# Side-chain swaps in a minibinder against a DUF3489 protein

The target is a DUF3489 domain-containing protein from Caulobacteraceae.

Target sequence: MTKSSRRSGASPTDSSAEIPTEPAKTKIASVVDLLRNPGGATLETMMRATGWQAHSVRGALAGSIKKGMGLHVVSEKVDGVRIYRISAEVSA

Starting binder sequence: GPPKYVIRITPVGNKVKIEMDGPPEEDMDEVYALLFPNGKPPTDLEDLEALEKKIKKSKLSKTQRKALLSVVKNAKAILKGGPEEVIIKVNQ

This is the structural model for those sequences.
């Protein structure tokens, strides 16, 4: 019973399972991760994580993240500093 | 008095760069979402034509719509070898 795959290019070397080097996250994904942290994120923190100017972060928050992904981005001032976060909405 | 927000358009090679400085208030969100939807402003004619269509369908104040249509017009002019820099100052 020798039913090998019909035309598999076999690699003779099994590459070690090294820790995969994952490409850097997209900048949008990095912003979303920051918004999900406890305590949320400031505009400055999101700018540092992306290398973006303020206008690009604000565009991503209002556009891609809020409208495109449907995430409920909210903000509030805490001790004079604006903190952004994703508000989890639970249906029930 | 000083403008509410400022938009700067400059050439970069055969493309444009659009930058904005404006207040943090949420009434600016639609302007930011249109200009920087993935954190990336429009850079070429295809981007500008797509932006123009979105401006016409968006809920904007008269002042916001006029400003954003002016951005499209002036960015196209820069692409065609017009001015080297355009600064749009918006008072409302």
């Amino acid at each position: 019973m020798t039913k090998s795959s019909r035309r598999s290019g076999a690699s003779p070397t099994d590459s070690s399972a090294e820790i995969p080097t994952e490409p850097a996250k997209t900048k949008i994904a990095s912003v979303v991760d920051l918004l999900r942290n406890p305590g949320g994120a400031t505009l400055e923190t999101m700018m540092r994580a992306t290398g973006w100017q303020a206008h690009s972060v604000r565009g991503a928050l209002a556009g891609s993240i809020k409208k495109g992904m449907g995430l409920h981005v909210v903000s509030e001032k805490v001790d004079g500093v604006r903190i952004y976060r994703i508000s989890a909405e639970v249906s029930a | 008095g000083p403008p509410k927000y400022v938009i700067r358009i400059t050439p970069v090679g055969n493309k444009v760069k659009i930058e904005m400085d404006g207040p943090p208030e949420e009434d600016m969100d639609e302007v930011y979402a249109l200009l920087f939807p993935n954190g990336k402003p429009p850079t070429d004619l295809e981007d500008l034509e797509a932006l123009e269509k979105k401006i016409k369908k968006s809920k904007l104040s008269k002042t916001q719509r006029k400003a954003l249509l002016s951005v499209v017009k002036n960015a196209k002019a820069i692409l065609k070898g017009g001015p080297e820099e355009v600064i749009i100052k918006v008072n409302q």

All structures here are predicted, and the binding outcomes are computed from them rather than measured.

## The binder's first helix

In the first mutant, p.Met28Ser with p.Ala33Arg sharply reduces predicted affinity for the target. In the starting binder, Met28 only grazes target Arg58, while Ala33 rests against target Ala62. After the swaps, the binder cannot be placed reliably. A long, charged arginine may not fit where two alanines meet, though Ser28 could also contribute. The starting sequence remains the working design.

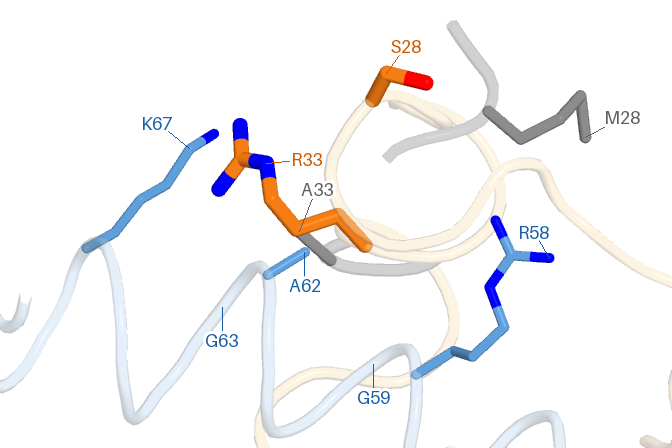
The p.Met28Ser and p.Ala33Arg mutant is overlaid on the earlier pose, with old side chains gray, new ones orange, and target residues including Arg58 and Ala62 blue. Here and below, any dashes link polar atoms that lie close in one sampled model; a bond that most other predictions lack is treated as absent in the text.

The next mutant carries p.Glu26Asp and p.Ala33Leu, and the predicted verdict is a severely impaired binder. Binder Glu26 has no stable partner on the target, so suspicion falls on the loss of Ala33 beside target Ala62. Again, no dependable binding arrangement emerges. Since leucine is uncharged, bulk is the likelier problem shared with arginine, although neither was tested alone. Both swaps are dropped.

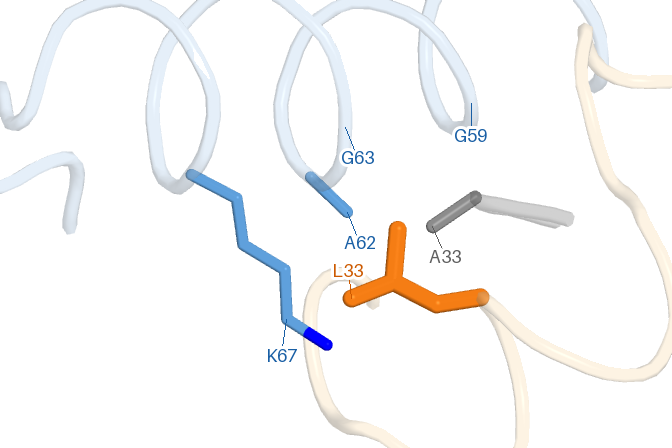
The p.Ala33Leu swap is shown with target Gly59, Ala62, Gly63 and Lys67.

## The loops flanking the first helix

Versus the working design, the mutant with p.Pro37Phe and p.Gly39Glu is predicted to bind worse. The backbones of binder Pro37 and Gly39 originally hydrogen-bond to target Ser64 and Ser56, respectively. Phe37 makes no lasting contact, and Glu39 lies against target Ile28 and Trp52 instead. This new packing apparently fails to repay the lost hydrogen bonds, which need precise loop geometry. Neither swap is kept.

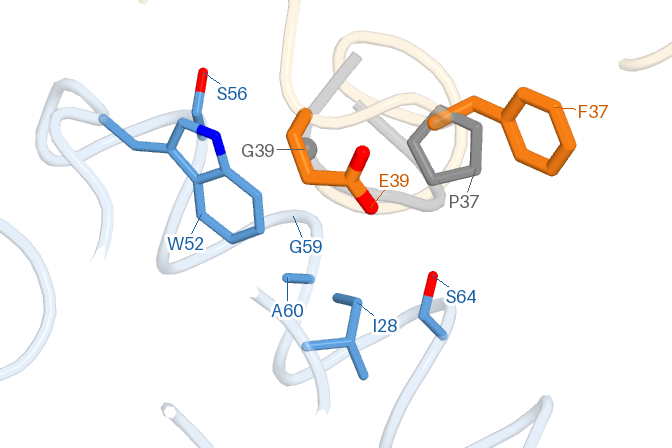
The p.Pro37Phe and p.Gly39Glu swaps appear with target Ile28, Trp52, Ser56 and Ser64.

Combining p.Phe36Ser with p.Asn38Ser greatly lowers computed affinity. Binder Phe36 normally leans on target His55 and Ser56, while Asn38 hydrogen-bonds to target Ser64. The mutant has no trustworthy modelled complex and is set aside. Serine offers neither the broad surface of an aromatic ring nor the reach of asparagine, so either loss could matter.

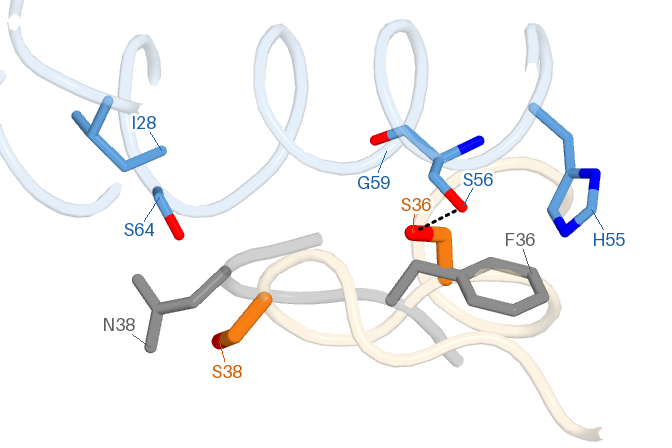
The p.Phe36Ser and p.Asn38Ser swaps are drawn near target His55, Ser56 and Ser64.

For p.Gly22Leu with p.Asn38Ser, the prediction is an impaired binder. Binder Ser38 brushes target Ile28, Trp52, Ala60 and Ser64 but lacks asparagine's hydrogen bond. In the other loop, Leu22 loses glycine's faint contact with target Arg58, and binder Pro23 loses its backbone bond to that arginine, perhaps because leucine restricts the loop's shape. Binder Met20 gains packing against target His55, seemingly too little to compensate. The working design stands.

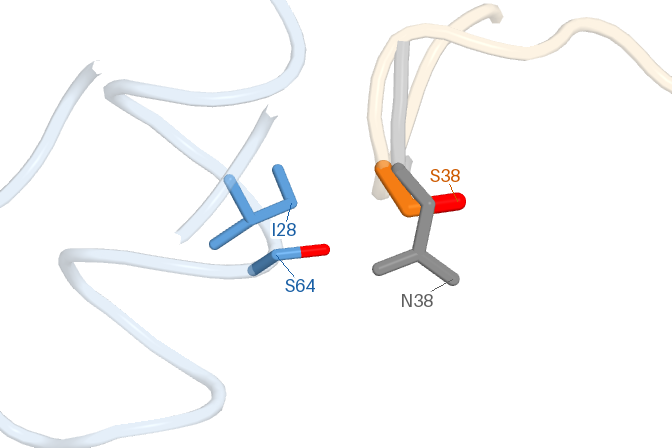
The p.Asn38Ser swap is shown beside target Ile28 and Ser64.

Compared with the working design, the mutant carrying p.Pro24Glu and p.Pro37Gln is predicted to bind far better. Where binder Pro24 only skims target Arg58, Glu24 nestles against target Leu43, Arg58 and Arg82. It also hydrogen-bonds to target Tyr84 and, through its backbone, to Arg82. Binder Gln37 preserves the backbone bonds to target Ser64 and adds packing against target Gly63.

Glutamate plausibly suits this arginine-rich patch because its methylene groups supply packing surface while its negative tip accepts hydrogen bonds. The swaps arrive together, however, so neither can claim the gain alone. Both enter the working design.

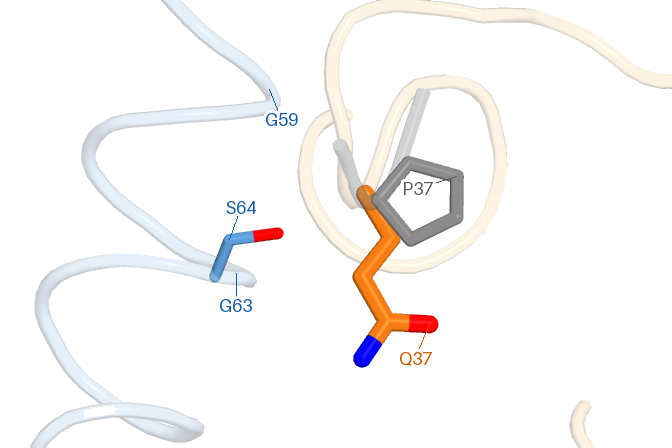
The p.Pro37Gln swap appears with target Gly59, Gly63 and Ser64.

## The rim and the supporting scaffold

Pairing p.Val12Glu with p.Pro41Asp enhances predicted affinity. Binder position 12 lies in the first strand and position 41 in a loop, and neither touches the target consistently before or after. Direct contacts therefore do not explain the gain, though added negative charge might complement the target's basic residues at a distance. Both swaps are carried forward alongside Glu24 and Gln37.

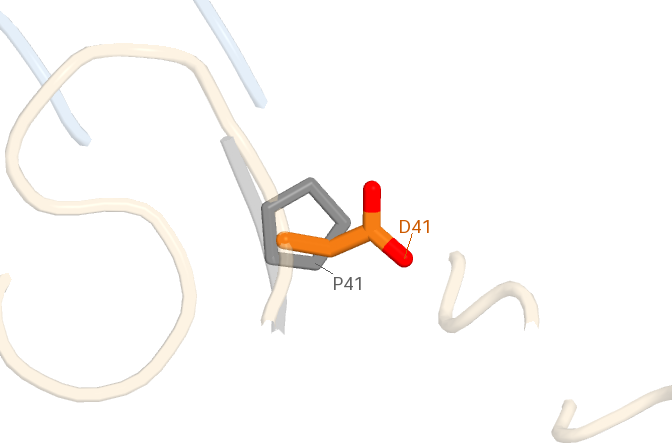
The p.Pro41Asp swap is shown with no target residue close enough to draw.

With p.Glu25Asp and p.Ile55Val, the computed verdict is a greatly impaired binder. Binder loop residue 25 grazes target Arg58 in either form, and binder residue 55, in the second helix, has no regular target contact. Elsewhere, binder Asp41 gains hydrogen bonds to target His55 and Ser56, while Gly39 loses its backbone bond to that serine. The shorter side chains may shift the binder indirectly, but the size of the loss is unexplained. Neither is retained.

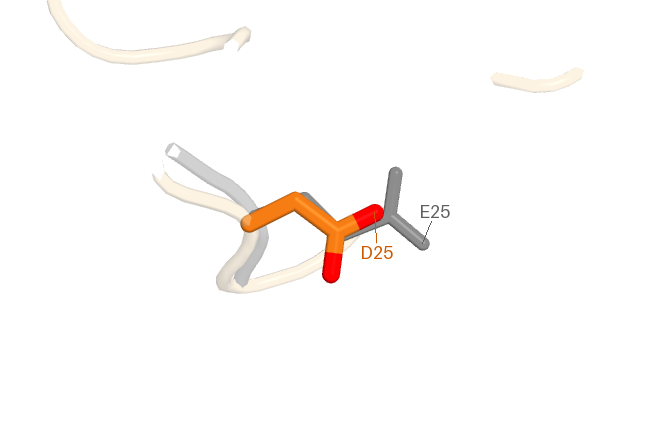
The p.Glu25Asp swap appears without any target residue in drawing range.

Against the working design, p.Val31Leu with p.Leu69Glu is expected to bind worse. These positions, in the binder's first and third helices, make no sustained target contact in either version. Yet binder Phe36 and Gly39 lose their backbone bonds to target Ala60 and Ser56, respectively, as binder Asp41 again engages target His55 and Ser56. A charge replacing leucine, or extra bulk at 31, may disturb the fold supporting this loop. The mutant is discarded.

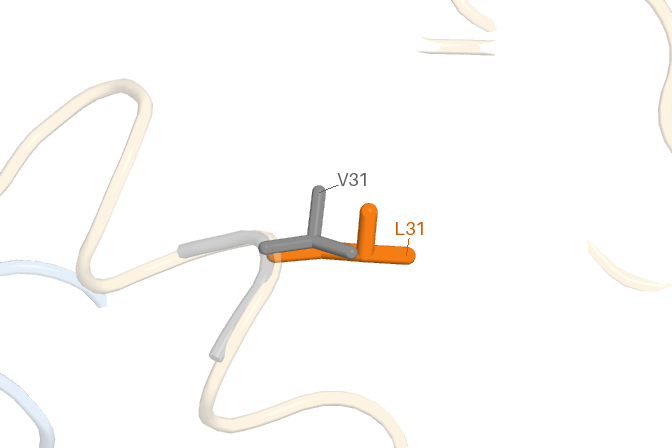
The p.Val31Leu swap is drawn with no target residue nearby.

## The face toward target Arg58 and Ser64

Together, p.Glu25Phe and p.Gln37His strongly reduce modelled affinity. Binder Glu25 has only a glancing contact with target Arg58, whereas Gln37 sits against target Gly63 and bonds through its backbone to Ser64. The mutant's placement is too uncertain to read contacts from. Histidine, like phenylalanine earlier, may be an awkward ring at 37, though losing the charge at 25 could also hurt. Glu25 and Gln37 stay.

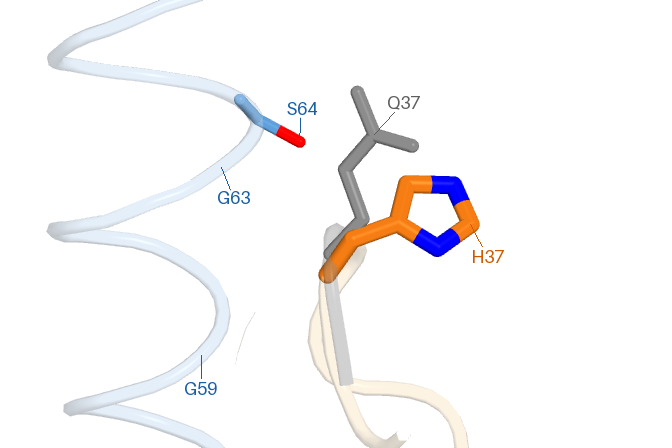
The p.Gln37His swap is shown near target Gly59, Gly63 and Ser64.

The mutant with p.Pro23Gln and p.Glu24Trp comes out as a much poorer binder in the prediction. Binder Trp24 still lies against target Arg58 and Arg82, but gives up the Leu43 contact and the hydrogen bonds to Arg82 and Tyr84. Binder residues 22 and 23 lose their backbone bonds to target Arg58. Even the other loop suffers, as binder Phe36 and Gln37 lose their bonds to the target backbone. Tryptophan's bulk or the loss of proline's rigidity may unseat the binder, and both swaps are left behind.

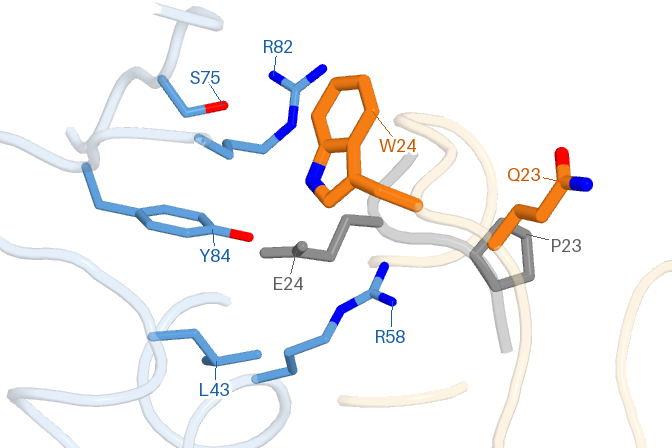
The p.Pro23Gln and p.Glu24Trp swaps appear with target Leu43, Arg58, Arg82 and Tyr84.

Relative to the working design, p.Met20Leu with p.Tyr32Gln is predicted to bind far worse. Met20, in the binder's second strand, hardly reaches target His55. Tyr32, in its first helix, lies against target His55 and Arg58 and hydrogen-bonds to the latter. No convincing complex is modelled after the swaps. Glutamine can form hydrogen bonds but lacks an aromatic face, which may be what these partners need. The working design is unchanged.

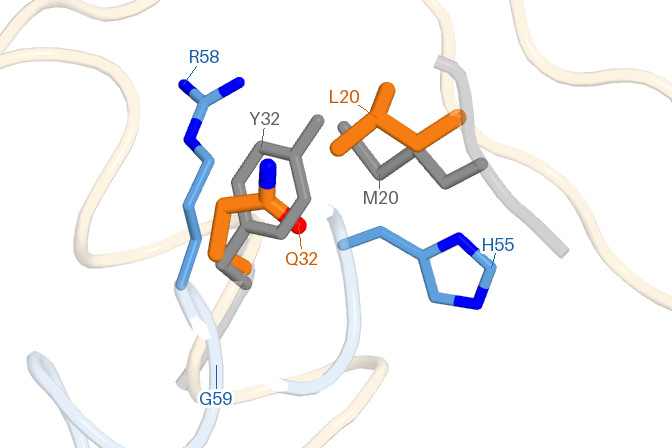
The p.Met20Leu and p.Tyr32Gln swaps are drawn with target His55, Arg58 and Gly59.

The combination of p.Lys17Leu and p.Tyr32Gln also cuts predicted affinity steeply. Binder Lys17, another second-strand residue, has only marginal contact with target Gln53, and this mutant likewise finds no reliable position. The same result with a different companion swap strengthens the inference that binder Tyr32 matters, without isolating it. Neither swap goes forward.

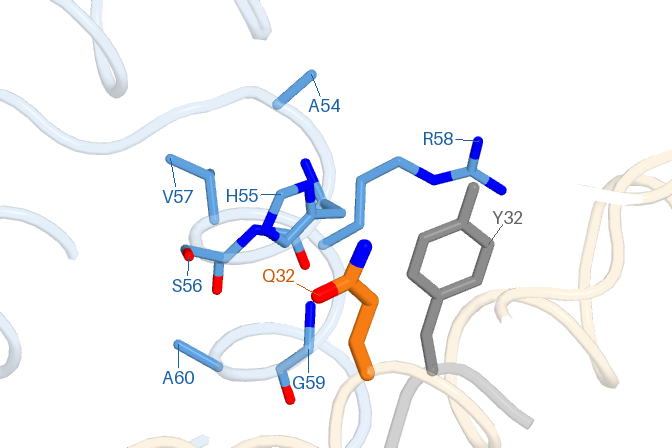
The p.Tyr32Gln swap is overlaid on the earlier pose beside target residues Ala54 through Ala60.

For p.Glu24Trp with p.Phe36Gln, the modelled verdict is a heavily impaired binder. The swaps replace both the glutamate that reaches target Arg82 and Tyr84 and the ring that rests on target His55, and no credible binding arrangement remains. Both loops may be weakened at once, consistent with the earlier mutants containing Trp24 or Ser36. The binder keeps Glu24 and Phe36.

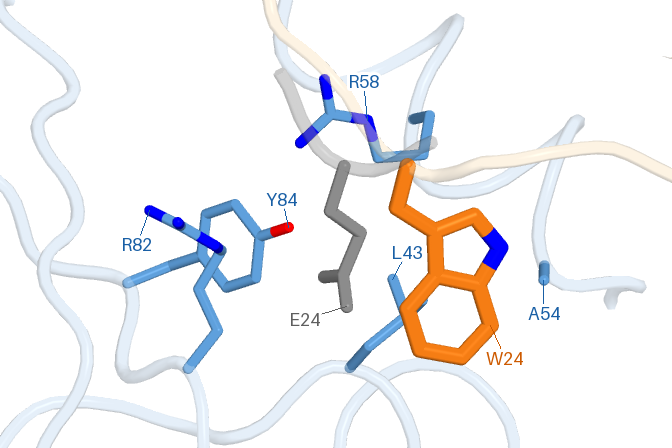
The p.Glu24Trp swap is shown among target Leu43, Ala54, Arg58, Arg82 and Tyr84.

Versus the working design, p.Gln37Ser with p.Asn38Phe is computed to bind worse. Binder Ser37 hydrogen-bonds to the backbone of target Ser64, but glutamine's backbone bonds and its packing against target Gly63 are gone. Binder Phe38 touches Ser64 without asparagine's hydrogen bond, and binder Phe36 loses its backbone link to target Ala60. This patch seems to favor well-aligned polar groups over added hydrophobic surface. The swaps are not adopted.

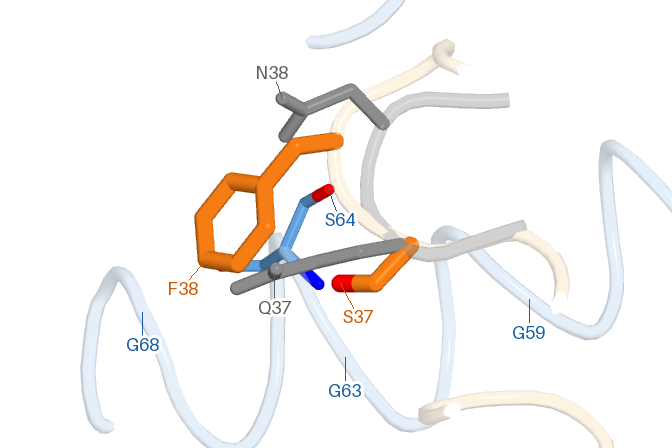
The p.Gln37Ser and p.Asn38Phe swaps appear with target Gly59, Gly63, Ser64 and Gly68.

Introducing p.Lys17Gln and p.Glu24Asp greatly reduces expected affinity. Binder residue 17 still only brushes target Gln53. Asp24 packs against target Arg82 and forms a salt bridge with it, but no longer engages Leu43, Arg58 or Tyr84. Binder Glu30 loses its salt bridge to target Lys67, and binder Phe36 and Gly39 lose their backbone bonds, while Asp41 picks up target His55 and Ser56. Aspartate is one methylene shorter than glutamate, suggesting that reach matters as well as charge. Neither swap is kept.

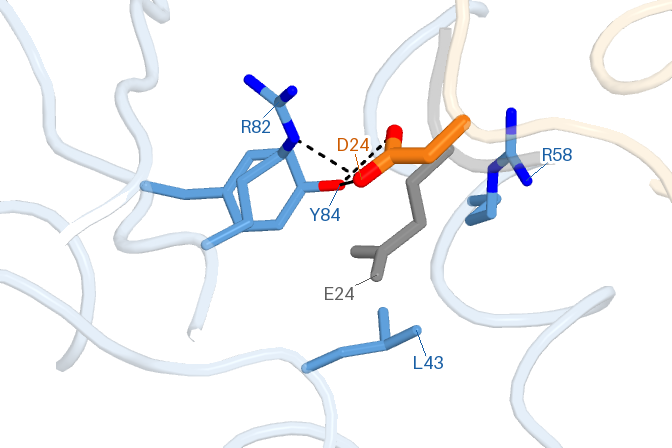
The p.Glu24Asp swap is drawn with target Leu43, Arg58, Arg82 and Tyr84.

## The interface as a whole

The best design carries p.Val12Glu, p.Pro24Glu, p.Pro37Gln and p.Pro41Asp. Its interface is modelled with confidence, and it is predicted to bind far better than the starting binder.

Final binder sequence: GPPKYVIRITPEGNKVKIEMDGPEEEDMDEVYALLFQNGKDPTDLEDLEALEKKIKKSKLSKTQRKALLSVVKNAKAILKGGPEEVIIKVNQ

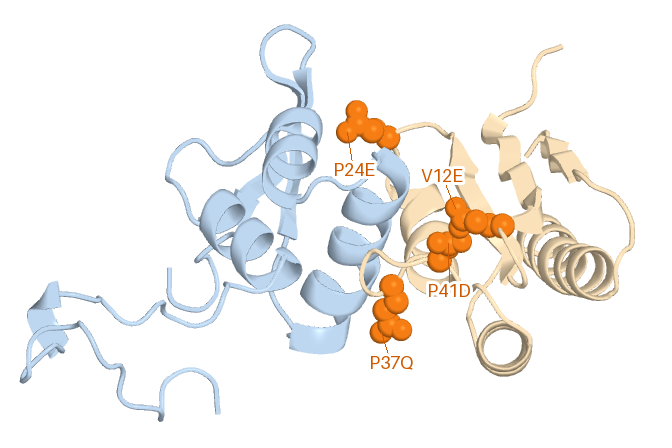
The whole final complex shows the target in pale blue, the binder in pale orange and the changed side chains as orange spheres.

The predictions favor a long, acidic side chain at binder position 24, with glutamate spanning target Leu43, Arg58, Arg82 and Tyr84. They favor aromatic rings at binder 32 and 36 against target His55, a small alanine at 33 against target Ala62, and an acid at 30 opposite target Lys67. Near target Gly63 and Ser64, the preferred binder residues are the amides Gln37 and Asn38. Backbone hydrogen bonds also appear to carry the interface, which argues for keeping binder Gly22 and Pro23 beside target Arg58, and Gly39 beside target Ser56. Acids at binder 12 and 41 help as a pair, without steady contact.

Because the swaps come in pairs, these preferences remain inferences. The predictions disfavor bulk at binder 33, rings at 37 or 38, serine at either, loss of the aromatics at 32 and 36, and aspartate or tryptophan at 24. They also caution against trusting a new contact on its own: every mutant that gains hydrogen bonds from binder Asp41 loses backbone bonds elsewhere and is predicted to bind less well.